Tuning a nanobody against a heme-binding protein

The target is a heme-binding protein from Gammaproteobacteria: MLNQKIVQQLVYSALDIAGHNNQAIAVSVCDTHGELLAFSRMDNVSVQAGLLAQNKAYTSARDRQPSGNLGAWARETGKDLSYWTDSKITGFKGGVPIQRRGQVIGAIGISGLSEDDDEALAEKVIQLVL

The starting nanobody, numbered sequentially along its chain, is: EVQLVESGGGLVKPGGSLRLSCAASGFRFRHNIMAWFRQAPGKEREFVSAIKLIEEPQYADSVKGRFTISRDNAKNSLYLQMNSLRAEDTAVYYCAAKDVLGLYKTKYYWGQGTLVTVSS

Every structure and binding effect here is a computer prediction, not a measurement.

Is predicted binding worse or better with the nanobody substitutions V100->A and L101->H? Much worse. In the starting design, these CDR3 residues cover hydrophobic spots on the target: V100 lies against L128, while L101 meets I17, H20 and N21. The variant has no reliable bound structure. Losing nonpolar contact is a plausible cause, though neither substitution can be blamed individually. The starting design remains the baseline.

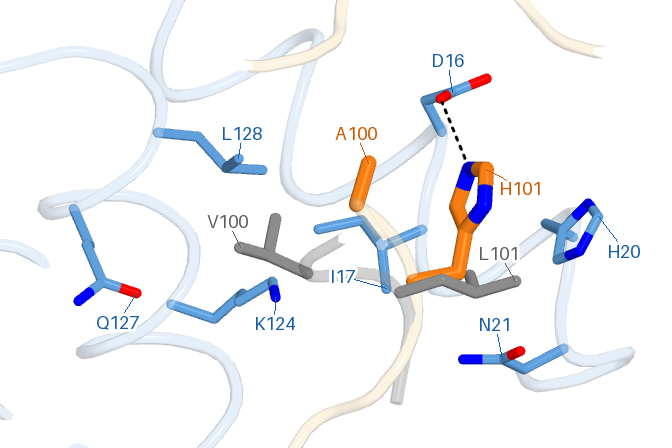
V100->A and L101->H near target I17, H20, N21 and L128, with old side chains gray, new ones orange and target residues blue. Dashes in these pictures mark polar contacts in a single prediction; the text goes by what most predictions agree on, which may be fewer bonds.

Is E56->D a neutral change for predicted binding? No, it's beneficial. This CDR2 position makes no lasting contact with the target as either glutamate or the shorter aspartate, and nearby L53 even loses its contact with target Q9. The contacts don't explain the gain, but D56 joins the baseline.

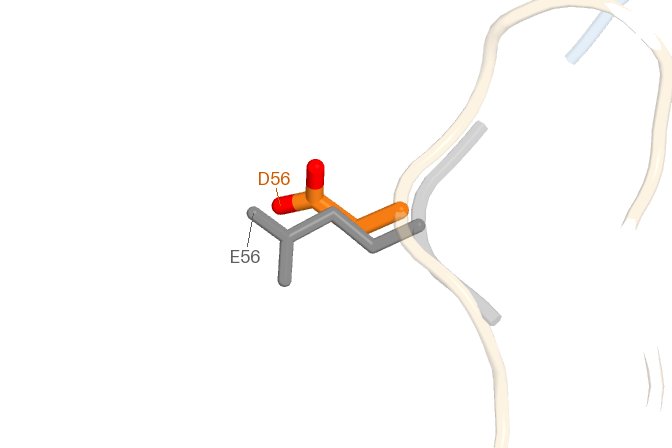
The E56->D substitution in the nanobody.

Can the variant with N32->F and L103->K out-bind the baseline? Yes, it is predicted to. In CDR1, residue 32 only grazes target L128 before and after. In CDR3, leucine lay against target D117, A120 and L121, whereas lysine rests on target E123 and hydrogen-bonds to Q127 through its backbone. The nanobody's D99 gains a salt bridge to target K124, and its R28 switches a hydrogen bond from target Y12 to H20. A positive side chain beside a glutamate may favor this arrangement, but the substitutions share the credit, and both are kept.

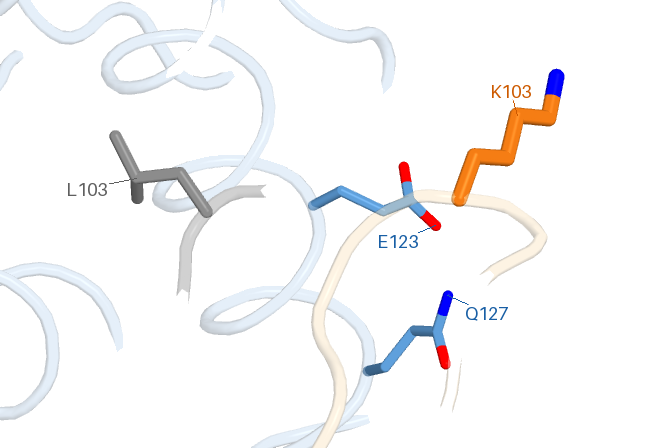
L103->K beside target E123 and Q127, with the old binder laid onto the new pose.

Does modelled binding get worse or better with R28->S and V100->Q? Worse. Serine in CDR1 keeps the hydrogen bond to target H20 but loses arginine's salt bridge to target D16, which pairs with the nanobody's R30 instead. Glutamine touches target K124 and Q127, as valine did, yet the nanobody's K103 loses its backbone hydrogen bond. Either substitution could be responsible, and neither is kept.

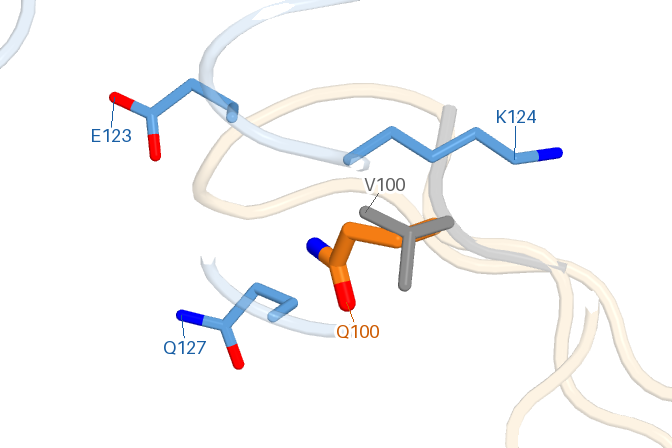
V100->Q beside target E123, K124 and Q127.

Is pairing H31->Y with K103->L neutral for binding? No, it's predicted to be highly detrimental. H31 in CDR1 nestles among target D16, I17 and H20 and hydrogen-bonds to the aspartate, while the nanobody's K103 engages target E123 and Q127. The variant cannot be placed on the target with confidence. Tyrosine may be too large for the histidine's niche, although the return to leucine could matter too.

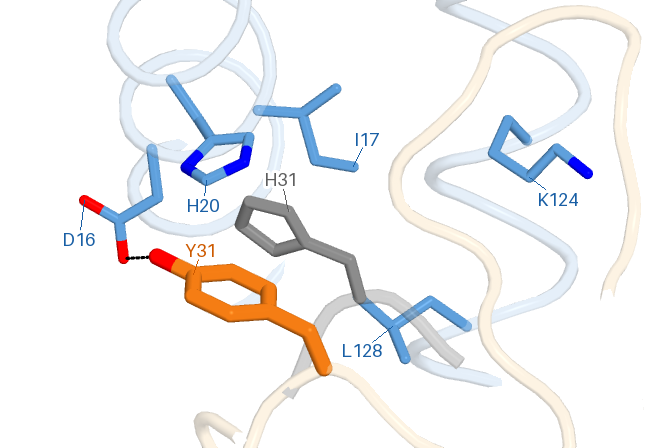
H31->Y with target D16, I17, H20, K124 and L128.

Can the I54->V variant beat the baseline? No, the prediction is a tie. Isoleucine in CDR2 reaches target K5, I6, Q9 and V129. Valine, one carbon smaller, lets go of the first two but retains the others, including a backbone hydrogen bond with V129. The extra reach therefore seems dispensable, though I54 stays.

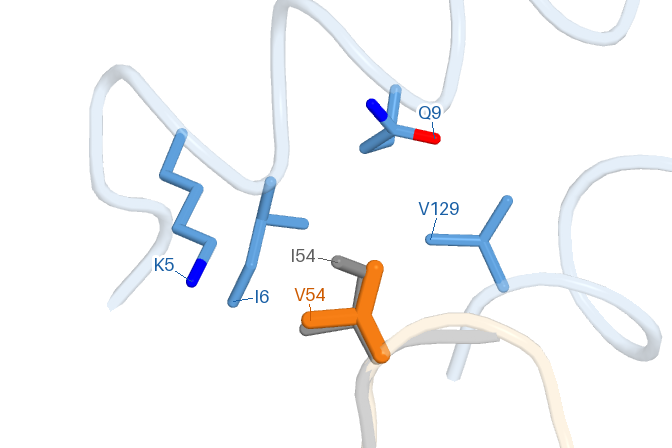
I54->V among target K5, I6, Q9 and V129.

Is binding expected to be worse or better with R28->Y and G102->Q? Far worse. Tyrosine still leans on target H20, but makes neither arginine's hydrogen bond to it nor the salt bridge to target D16. In CDR3, glycine brushed target E123 and Q127, while glutamine finds no stable partner. The cost may come from the missing charge, from losing glycine's backbone freedom, or from both.

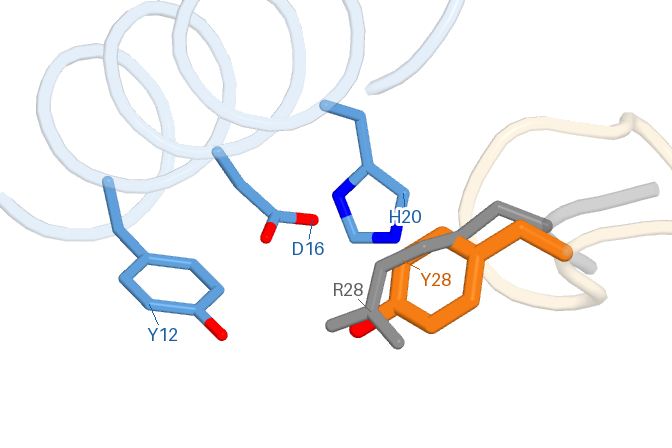
R28->Y near target Y12, D16 and H20.

Is I54->H neutral as far as predicted binding goes? Yes, about neutral. Of isoleucine's target partners, histidine keeps only Q9, and even the backbone bond to target V129 disappears. The nanobody's H31 gains a backbone hydrogen bond to target K124, which may partly compensate, although other bonds are lost too. Position 54 appears fairly tolerant, and the baseline is unchanged.

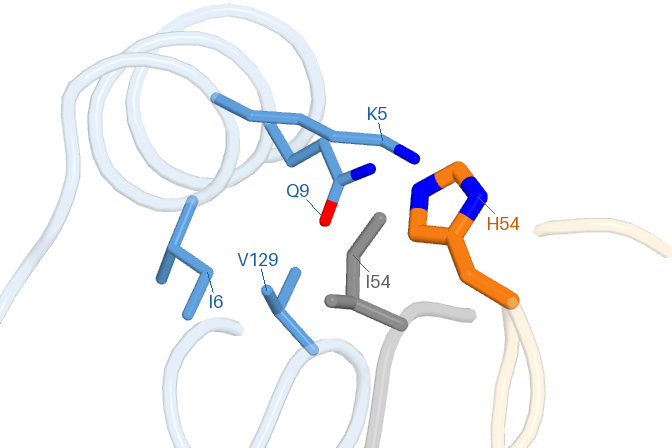
I54->H with target K5, I6, Q9 and V129.

Can a variant carrying L53->K and I54->F out-bind the baseline? No, it is predicted to fall far short. Leucine in CDR2 sits against target Q9, L128 and V129. Lysine holds on to target L128 but otherwise turns to Y12 and S13, while phenylalanine loses isoleucine's backbone bond to target V129. The salt bridge from the nanobody's R28 to target D16 also breaks. A charge may suit this hydrophobic patch poorly, but the bulky ring next door is a suspect as well.

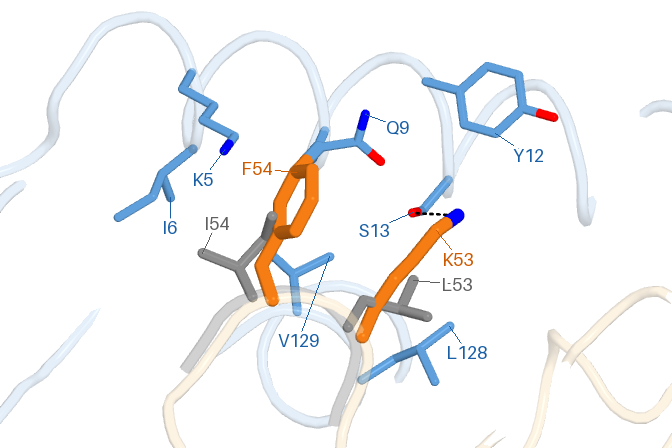
L53->K and I54->F near target Q9, Y12, S13, L128 and V129.

Is computed binding worse or better with I33->T? Worse. Isoleucine in CDR1 fits against target Q127 and L128, and threonine hardly reaches either. Both side chains are branched, but threonine is smaller and polar, which suggests that this spot rewards a larger nonpolar surface.

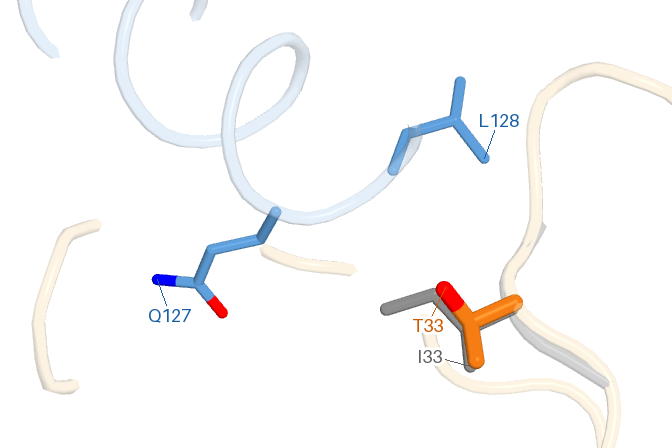
I33->T beside target Q127 and L128.

Is V100->W a neutral change? No, it's strongly detrimental to predicted binding. Tryptophan keeps valine's contacts with target K124 and Q127 and adds E123. However, the nanobody's K103 comes off that glutamate, and its R28 and R30 lose hydrogen bonds to target H20 and Q9. The big ring probably wins its local contact by nudging the rest of the interface out of place.

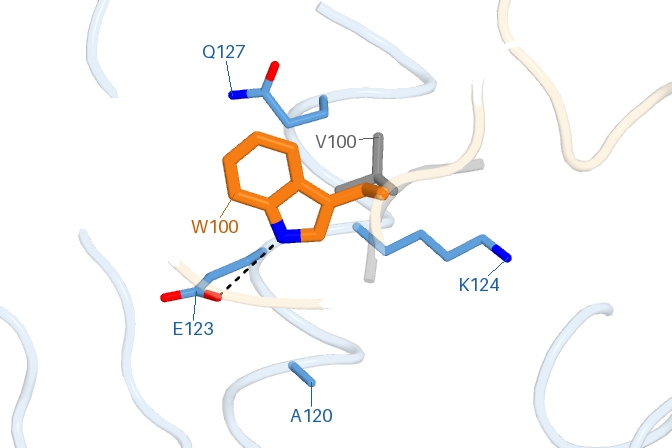
V100->W near target A120, E123, K124 and Q127.

Can the K52->E variant bind more tightly than the baseline? No, it falls short in the prediction. Lysine in CDR2 donates hydrogen bonds to the backbone of target Q127 and L130, where the last helix and the chain end. Glutamate touches target L128 and L130 but makes neither bond. Exposed carbonyl oxygens at a helix end generally welcome a positive donor, so losing one is the likely cost.

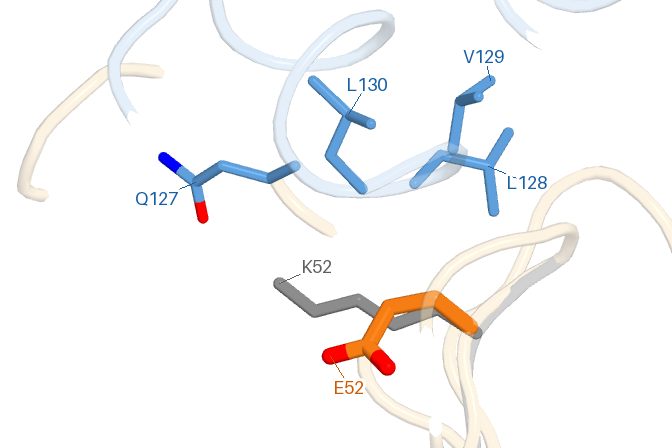
K52->E with target Q127, L128, V129 and L130.

Is predicted binding worse or better with K98->I? Better. Neither side chain at this CDR3 position holds a contact with the target, and the nanobody's R28 loses its hydrogen bond to target H20, so the contacts offer no explanation. An effect on the loop's shape is possible, but only a guess. I98 enters the baseline.

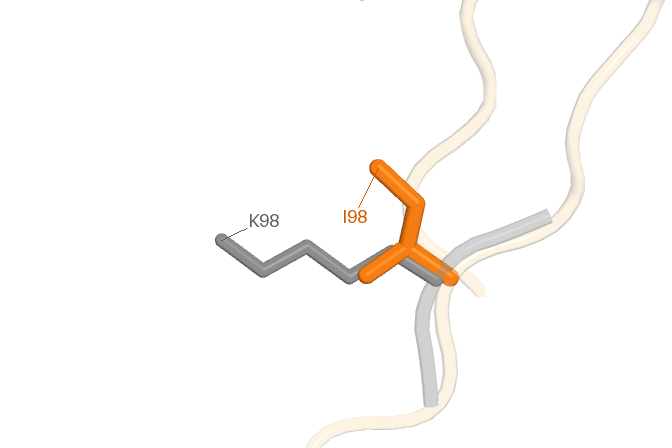
The K98->I substitution in the nanobody.

Is F32->P neutral for modelled binding? No, it's very damaging. Phenylalanine only skims target L128, yet with proline no dependable complex emerges. Proline restricts the backbone and removes its amide hydrogen, so it may distort the stretch of CDR1 that presents H31 and I33 to the target.

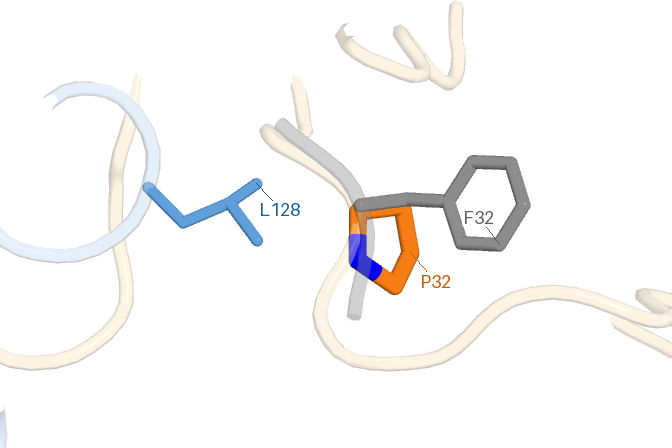
F32->P near target L128.

Can the K52->L variant out-bind the baseline? No, it is predicted to fall far behind. Leucine's side chain cannot make lysine's hydrogen bonds to the backbone of target Q127 and L130, and the variant settles into no convincing binding position. With both an acidic and a nonpolar replacement faring badly, lysine's amino group looks important.

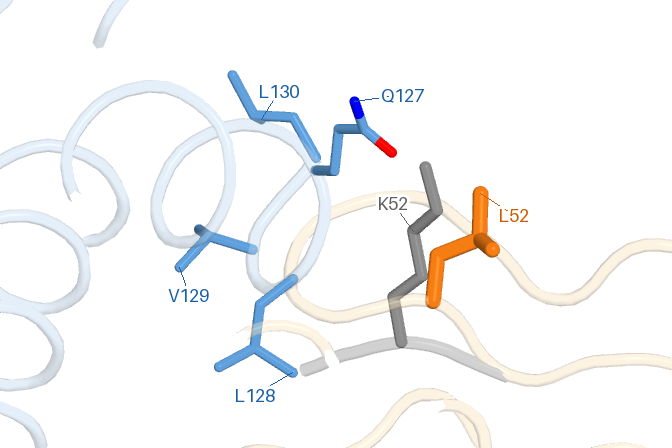
K52->L near target Q127, L128, V129 and L130, with the variant laid onto the earlier design's pose.

Is binding predicted to be worse or better with I54->E and K103->L? Much worse. Glutamate preserves isoleucine's contacts and adds a salt bridge to target K5. Leucine, however, barely reaches target E123 and Q127, which lysine engaged, and the nanobody's V100 slips off target K124. Since position 54 tolerated valine and histidine, suspicion leans toward the loss of K103, but a charge at 54 could carry its own penalty.

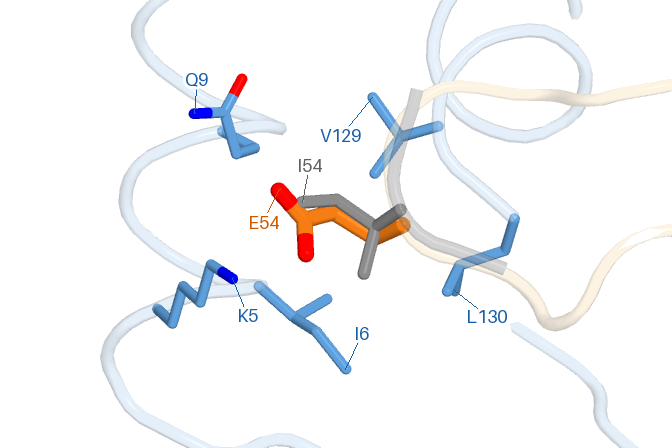
I54->E among target K5, I6, Q9, V129 and L130.

The best design combines N32->F, E56->D, K98->I and L103->K. It has a confidently modelled interface and is predicted to bind far better than the starting nanobody.

Its sequence is: EVQLVESGGGLVKPGGSLRLSCAASGFRFRHFIMAWFRQAPGKEREFVSAIKLIEDPQYADSVKGRFTISRDNAKNSLYLQMNSLRAEDTAVYYCAAIDVLGKYKTKYYWGQGTLVTVSS

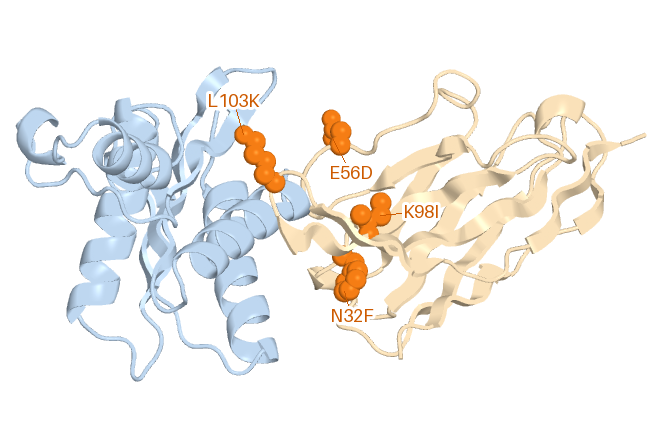
The final complex, with the target pale blue, the nanobody pale orange and the side chains that differ from the start as orange spheres.

The predictions favor a binder that grips the target's C-terminal end. Nonpolar I33 and L53 cover target L128, the backbone of binder residues 53 to 55 hydrogen-bonds to target L128 and V129, and acidic E55 pairs with target R100. Position 52 does best with lysine, a positive donor for the target's backbone, while position 54 accepts isoleucine, valine or histidine.

Around that grip, the favored contacts are largely polar. The binder's R28 and H31 hold target D16, and its R30 bonds to target Q9. In CDR3, acidic D99 and compact V100 meet target K124, with K103 beside target E123. The favored design also keeps F32, D56 and I98, although they make little or no contact.

The predictions argue against losing the lysine at 52, putting a smaller polar residue at 33, proline at 32 or a bulky ring at 100. More tentatively, because these changes were only seen in pairs, they also discourage replacing the binder's R28, H31, L53, L101, G102 or K103.